Designing a nanobody against a PD-(D/E)XK nuclease domain

A phenylalanine sits on one of the target's β-strands, with hydrophobic neighbours close by and acidic and basic side chains along the same strand. What should a nanobody offer such a surface? The target is a PD-(D/E)XK nuclease domain-containing protein from Chitinophagaceae. Every structure here is computed, and every outcome comes from scoring a predicted interface, with nothing measured.

Target sequence: MFHIIVHLTFKRLGLDVRSEVHSSTGRCDVLVFTEQFIFAIELKLNGTAPSALDQIFEKGYLRPYQLEDRKKIAIGISFSSEKRSVEEFLVKEVN

Starting nanobody: QVQLQESGGGLVQPGGSLRLSCAASGDVSKIGIMGWYRQAPGHQRELVAVKIIGVIEIYTESVKGRFTISRDNARKMVYLQMNSLKPEDTAVYYCNADPGLDGIIRASDLKYWGQGTQVTVSS

The two are predicted to dock like this:
Amino acid sequence: MFHIIVHLTFKRLGLDVRSEVHSSTGRCDVLVFTEQFIFAIELKLNGTAPSALDQIFEKGYLRPYQLEDRKKIAIGISFSSEKRSVEEFLVKEVN
Amino acid sequence: QVQLQESGGGLVQPGGSLRLSCAASGDVSKIGIMGWYRQAPGHQRELVAVKIIGVIEIYTESVKGRFTISRDNARKMVYLQMNSLKPEDTAVYYCNADPGLDGIIRASDLKYWGQGTQVTVSS
């Protein structure tokens, strides 16, 4: 069983990080809350960054926060298990 | 228009450390994404570390725990601290940047790139 090895490092006072690992589908989603931003991050093993980004919107990870004043940022990440590296990421500001 | 210039590369023994610096000049007020890629001979360019909106840090697995990206907004600098260097880290390291938040940004299509600095780790 491959584990997703990409590590997102959050090192500051005031960060609220919530993560859910969906090991049955090889996915990891992370919500990060700062004073100015809400980040939704989806990582896919051996997928594509566009598909990871699309899944953030399809699953509605940011929908509970759509009335929040903070800016919402979606980040889709693809990881290659063969290369053990991030292949690509896409960043989108959400209204 | 943004210009990026790397410095701090060189020859170092395995287990050693280097700090790469990237100076940004020009209209840098809207830069939301800054990072480092590297390319070794015979290999494709790969992401090393990127910092998004000064908050989210993404590292490739092979450098996790050894490399740290940081940013000094007042000096318009980004750094890559590289510790416990290995021969496999030998590559040309590129600083890159993008304004960020005006739509979808692909890591492979970041708008601004430096010319690169050579890091060689050799016994």
């Amino acid at each position: 069983m491959f584990h997703i090895i990409v590590h997102l490092t959050f090192k500051r006072l005031g960060l609220d990080v919530r993560s859910e690992v969906h090991s049955s589908t090889g996915r990891c989603d992370v919500l990060v809350f700062t004073e100015q931003f809400i980040f939704a991050i989806e990582l896919k093993l051996n997928g594509t960054a566009p598909s990871a980004l699309d899944q953030i919107f399809e699953k509605g990870y940011l929908r509970p926060y759509q009335l929040e004043d903070r800016k919402k940022i979606a980040i889709g990440i693809s990881f290659s298990s063969e290369k053990r590296s991030v292949e690509e990421f896409l960043v989108k500001e959400v209204n | 228009q943004v210009q990026l210039q790397e410095s701090g590369g060189g020859l170092v023994q395995p287990g050693g450390s280097l700090r790469l610096s990237c100076a940004a000049s020009g209209d840098v007020s809207k830069i939301g994404i800054m990072g480092w890629y590297r390319q070794a001979p015979g290999h494709q360019r790969e992401l090393v570390a990127v910092k998004i909106i000064g908050v989210i840090e993404i590292y490739t697995e092979s450098v996790k725990g050894r490399f740290t990206i940081s940013r000094d907004n007042a000096r318009k600098m980004v750094y890559l601290q590289m510790n416990s260097l290995k021969p496999e880290d030998t590559a040309v390291y590129y600083c890159n940047a993008d304004p960020g938040l005006d739509g979808i940004i692909r890591a492979s299509d970041l708008k601004y790139w430096g010319q690169g600095t050579q890091v060689t780790v050799s016994s």

Numbering runs sequentially along each chain, without an antibody scheme, and all mutations are in the nanobody. At the start, its CDR2 loop lies against a hydrophobic patch that includes the target's Phe39, Ile75 and that phenylalanine, Phe89. Its CDR3 loop runs beside the target strand from Glu88 to Lys92. This design is the current lead until something beats it.

Round 1. What happens if we change isoleucine 56 to asparagine in CDR2? Prediction: the mutation is very harmful. Ile56 nestles among the target's Phe10, Val32, Phe39, Ile41 and Ile75, whereas the variant has no reliable docked position. An amide needs hydrogen-bond partners, which this oily pocket probably cannot supply.

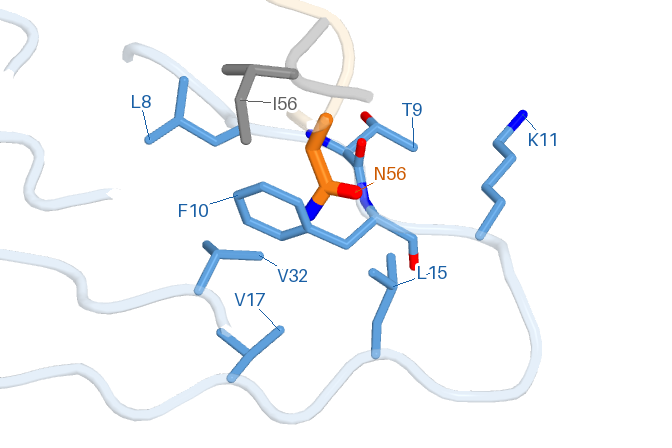
Isoleucine 56 to asparagine, overlaid on the earlier pose near target Phe10 and Val32, with the old side chain gray, the new one orange and target residues blue. Here and below, any dashes link polar atoms that lie close in one sampled model; the text follows the consensus of the predictions, so the two can differ.

Round 2. How does isoleucine 104 to methionine fare in CDR3? Prediction: it is harmless, but no improvement. Methionine keeps isoleucine's contacts with the target's Leu90 and Lys92 and loses the target's Leu53. Elsewhere, the binder's Glu57 gains a hydrogen bond to target Thr9, while contacts with target Ile5 and Leu8 lapse. Another hydrophobic side chain seems acceptable here, and we keep isoleucine.

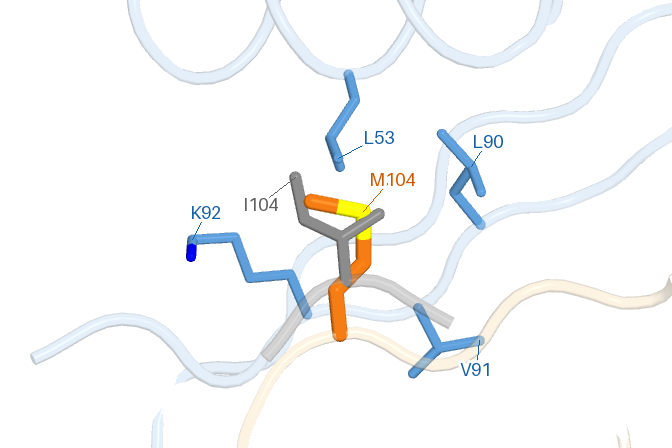
Isoleucine 104 to methionine, beside target Leu53, Leu90 and Lys92.

Round 3. What about isoleucine 56 to leucine, glutamate 57 to aspartate and isoleucine 104 to serine together? Prediction: the trio comes out far behind. No dependable complex emerges. Leucine changes the shape offered to the pocket, and serine removes bulk beside target Leu90, while Glu57 only grazes the target's His7, Leu8 and Thr9 to begin with. We cannot separate their effects.

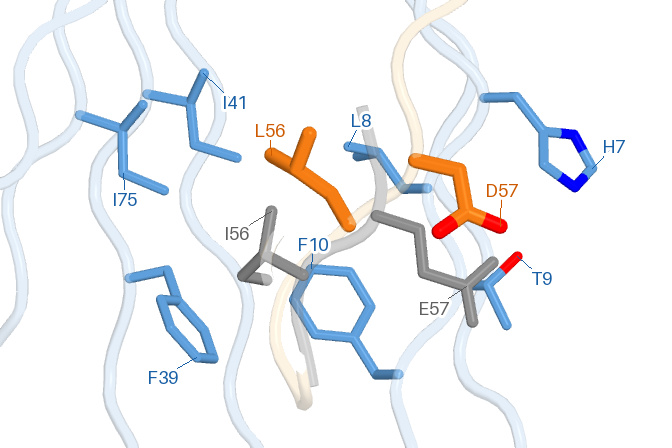
Isoleucine 56 to leucine and glutamate 57 to aspartate, near target Thr9, Phe10, Phe39 and Ile75.

Round 4. Does proline 99 to valine in CDR3 make a difference? Prediction: the two designs are about level by the score. Neither side chain makes lasting contact with the target, which may explain the indifference, although the binder's Ile58 loses touch with target Leu8. Proline stays.

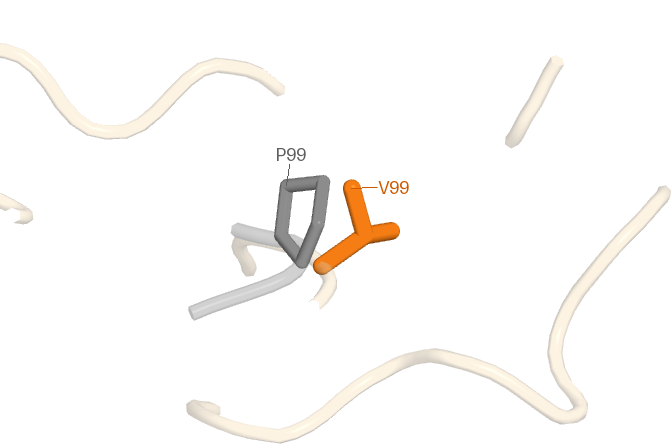
Proline 99 to valine, with no target residue near enough to draw.

Round 5. Suppose we combine glutamate 57 to glutamine, isoleucine 104 to asparagine and serine 108 to asparagine? Prediction: the variant is markedly inferior by the score. Its placement on the target is uncertain. In the current lead, Glu57 and Ser108 hardly engage the target, so suspicion falls on putting a polar group against the target's Leu53 and Leu90 at position 104. That remains an inference.

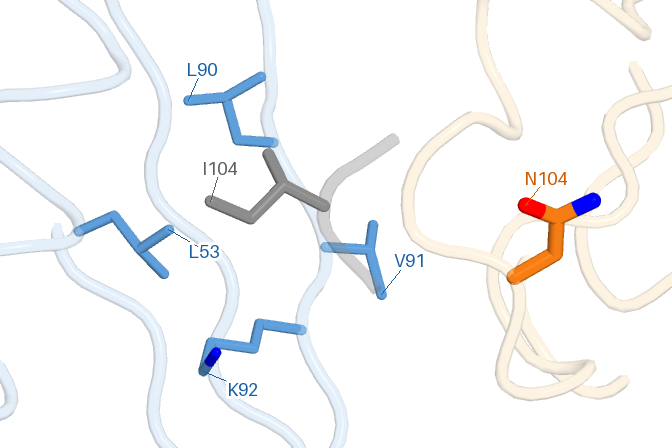
Isoleucine 104 to asparagine, overlaid on the earlier pose by target Leu53, Leu90 and Lys92.

Round 6. What follows from isoleucine 58 to valine in CDR2? Prediction: it comes out behind. Isoleucine reaches the target's Leu8 and Ile77, but valine, one carbon smaller, meets Val86 instead. The binder's Gln44 also loses its hydrogen bond to target Lys83, and its Ile53 leaves target Ile73. The smaller side chain may let the whole nanobody settle differently.

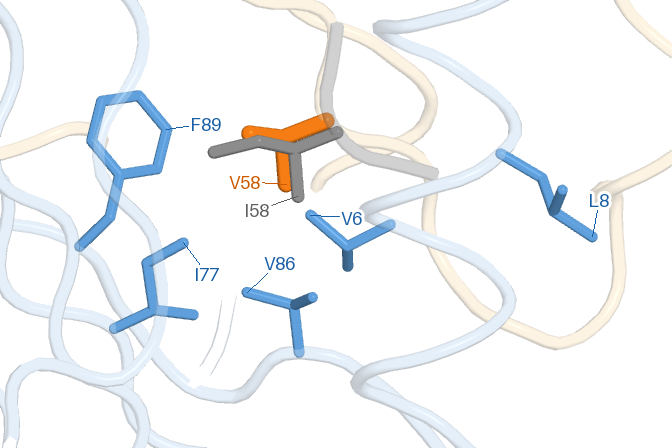
Isoleucine 58 to valine, among target Leu8, Ile77 and Val86.

Round 7. And arginine 106 to histidine in CDR3? Prediction: the mutation is strongly harmful. Arginine forms a salt bridge with the target's Glu88 and rests on Leu90; with histidine, no convincing arrangement is found. Shorter and mostly uncharged, histidine is probably a poor partner for that carboxylate.

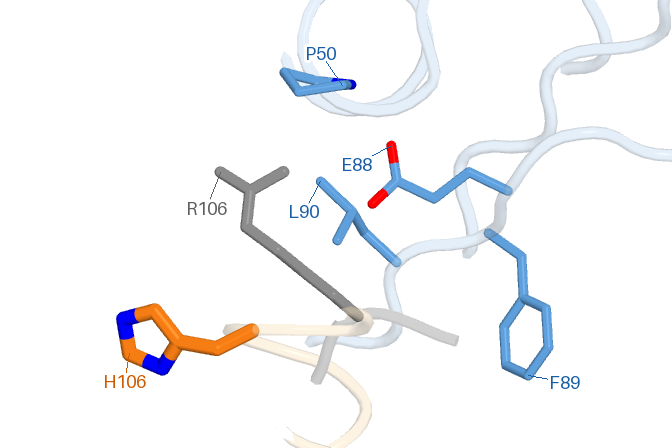
Arginine 106 to histidine, overlaid on the earlier pose near target Glu88 and Leu90.

Round 8. What does glycine 103 to valine do in CDR3? Prediction: it is helpful, and the variant becomes the current lead. Glycine brushes the target's Val91 and Lys92, and valine merely brushes Phe89 and Leu90, but the loop around it rearranges. The binder's Leu101 now lies on target Val91. Its Asp102 takes over from Ile105 the backbone hydrogen bond to Val91 and adds a salt bridge to target Lys92. In exchange, the binder's Ile104 leaves Lys92 and its Arg106 leaves Leu90. Valine favors extended backbones, so it may encourage this new alignment along the target strand.

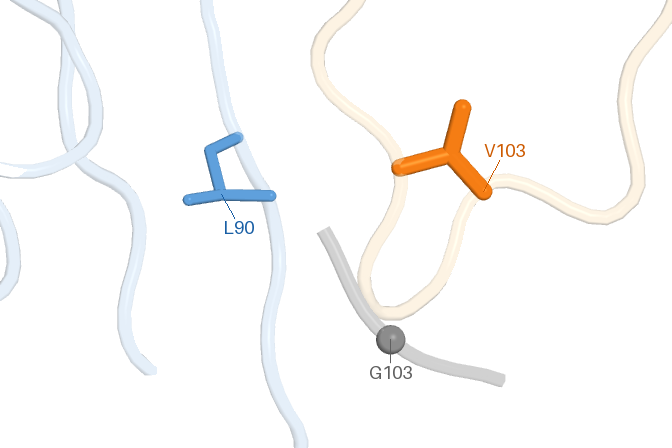
Glycine 103 to valine near target Leu90, with the earlier binder overlaid on the new pose.

Round 9. How do isoleucine 52 to methionine, isoleucine 53 to serine and glycine 100 to serine perform together? Prediction: they fall far behind. The model cannot place the variant with confidence. In the current lead, Ile52 touches the target's Ile75, Phe89 and Val91, Ile53 touches Phe37 and Ile73, and Gly100 only skims Val91. Disturbed hydrophobic packing in CDR2 is a plausible cause, though no mutation is isolated.

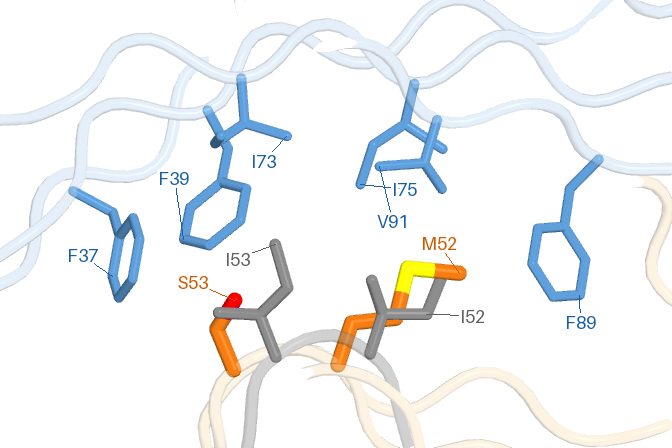
Isoleucine 52 to methionine and isoleucine 53 to serine, facing target Phe37, Ile73, Ile75 and Phe89.

Round 10. What of isoleucine 33 to leucine in CDR1, with leucine 101 to phenylalanine and aspartate 102 to tyrosine? Prediction: the combination is very harmful. Leu33 keeps target Phe89 but loses Val91, while Phe101 keeps Val91 and adds target Ile73. Tyr102 gives up both the backbone bond to Val91 and the salt bridge to target Lys92. The binder's Leu47 and Ile104 also shed contacts. The added aromatic packing apparently cannot make up for these losses.

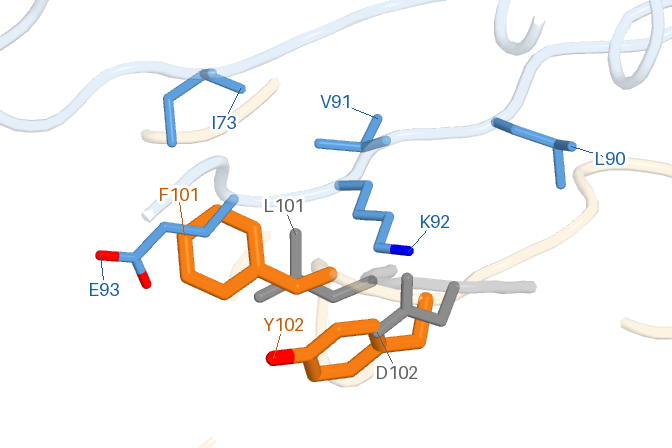
Aspartate 102 to tyrosine and leucine 101 to phenylalanine, near target Ile73, Val91 and Lys92.

Round 11. Where does isoleucine 105 to serine leave us? Prediction: it is inferior by the score. Both residues touch target Phe89 and hydrogen-bond to its backbone, but serine offers the ring much less nonpolar surface. The loop also shifts: the binder's Leu101 trades target Val91 for Glu93, its Val103 gains a backbone bond to Val91, and its Ile104 loses target Pro50 and Glu88. Isoleucine may help seat the loop.

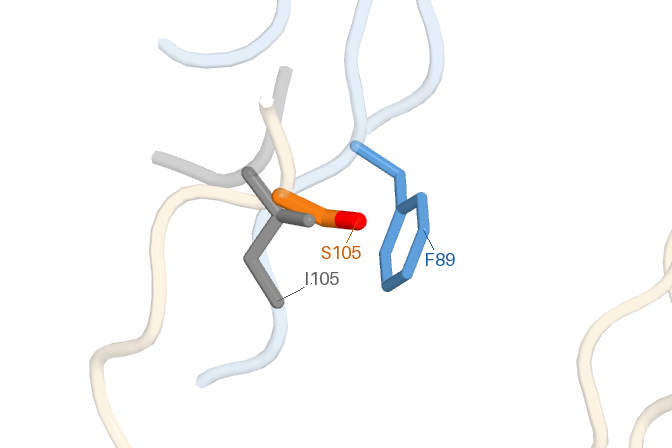
Isoleucine 105 to serine, against target Phe89.

Round 12. What does arginine 106 to histidine do now that Val103 is present? Prediction: it is harmful, though less drastically than in round 7. Histidine still touches the target's Glu88, but the salt bridge is gone and no other contact changes. This points to the positive charge as a real contributor.

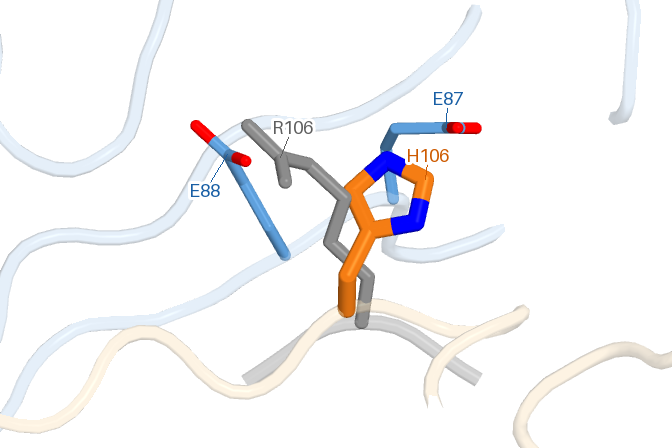
Arginine 106 to histidine, beside target Glu87 and Glu88.

Round 13. How about isoleucine 104 to arginine? Prediction: it comes out behind the current lead. Arginine retains contact with the target's Pro50 and Leu90 and turns packing on Glu88 into a salt bridge. The binder's Asp102 and Val103 even gain hydrogen bonds to the target backbone. These contacts do not explain the setback, though a preference for nonpolar side chains would fit everything tried at position 104.

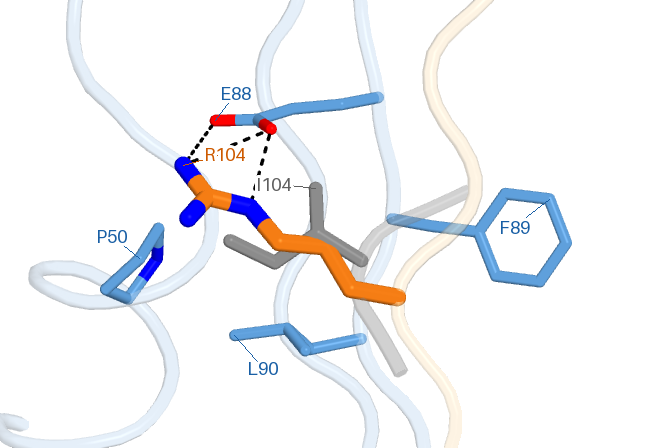
Isoleucine 104 to arginine, near target Pro50, Glu88 and Leu90.

Round 14. What results from isoleucine 52 to tyrosine? Prediction: the variant is much inferior by the score. Isoleucine fits among the target's Ile75, Phe89 and Val91, whereas tyrosine yields no trustworthy complex. A rigid ring tipped with a hydroxyl probably suits neither the shape nor the chemistry of that space.

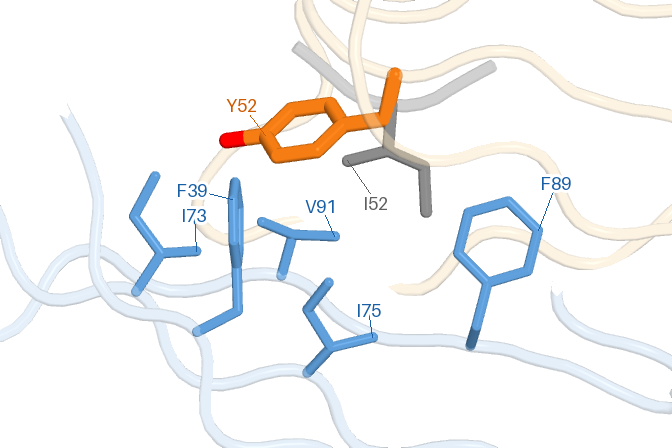
Isoleucine 52 to tyrosine, among target Ile75, Phe89 and Val91.

Round 15. What if we make isoleucine 33 to valine, isoleucine 52 to leucine and arginine 106 to lysine? Prediction: together they are highly harmful. Val33 and Leu52 both lose the target's Phe89 and Val91, with Leu52 holding only Ile75. Lys106 just grazes target Glu87 and Glu88, without a salt bridge. The binder's Ile53 picks up Val91, but its Gln44, Leu47 and Ile56 lose contacts. Similar chemistry does not guarantee similar fit, although the blame cannot be apportioned.

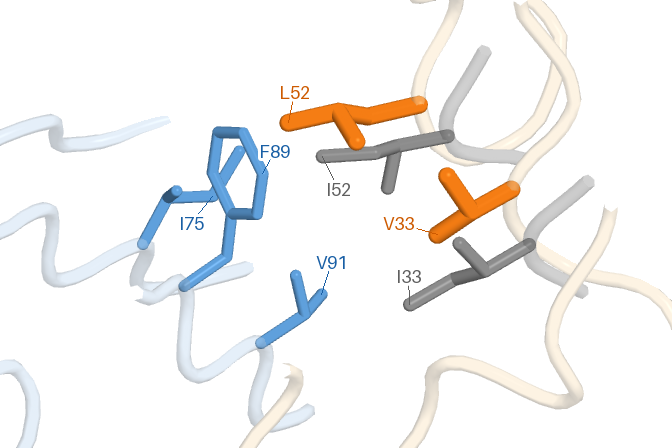
Isoleucine 52 to leucine and isoleucine 33 to valine, facing target Ile75, Phe89 and Val91.

Round 16. How do isoleucine 53 to leucine, glutamate 57 to histidine and glycine 100 to arginine fare? Prediction: they come out ahead and are carried forward. The binder's Leu53 keeps target Phe37 and Ile73 and also reaches Phe39. His57 rests on target Thr9, as glutamate does, and adds a hydrogen bond to its backbone. Arg100 makes no steady contact. Elsewhere, the binder's Asp102 packs against target Lys92, and its Ile58 loses target Ile77. The CDR2 gains offer a likely explanation, but credit belongs to the set.

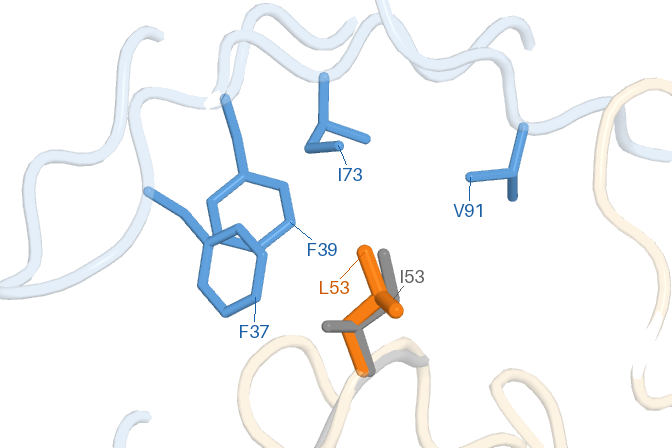
Isoleucine 53 to leucine, near target Phe37, Phe39 and Ile73.

The best design overall carries Leu53, His57, Arg100 and Val103. Its interface is modelled with confidence, and it is far superior to the start by the score.

Final nanobody: QVQLQESGGGLVQPGGSLRLSCAASGDVSKIGIMGWYRQAPGHQRELVAVKILGVIHIYTESVKGRFTISRDNARKMVYLQMNSLKPEDTAVYYCNADPRLDVIIRASDLKYWGQGTQVTVSS

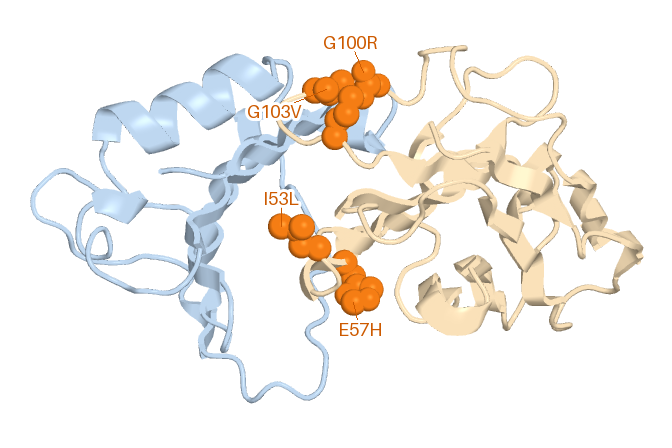
The final complex, with the target pale blue, the binder pale orange and side chains that differ from the start as orange spheres.

So what does this target want? The predictions favor closely fitting aliphatic side chains in CDR2: isoleucine at 52 against the target's Ile75, Phe89 and Val91, isoleucine at 56 in the pocket around target Phe39, and isoleucine over valine at 58. Leu53 and His57 are supported as part of a combination, and Ile33 in CDR1 adds packing on target Phe89 and Val91.

In CDR3, they favor valine at 103, with the binder's Asp102 and Ile105 pairing their backbones with target Val91 and Phe89. Position 104 suits a hydrophobic side chain, 105 needs nonpolar bulk, and 106 does best with arginine facing target Glu88. The predictions argue against polar groups at the hydrophobic contacts, tyrosine at 52, loss of the charge at 106, and any assumption that an extra salt bridge or a conservative swap must be safe.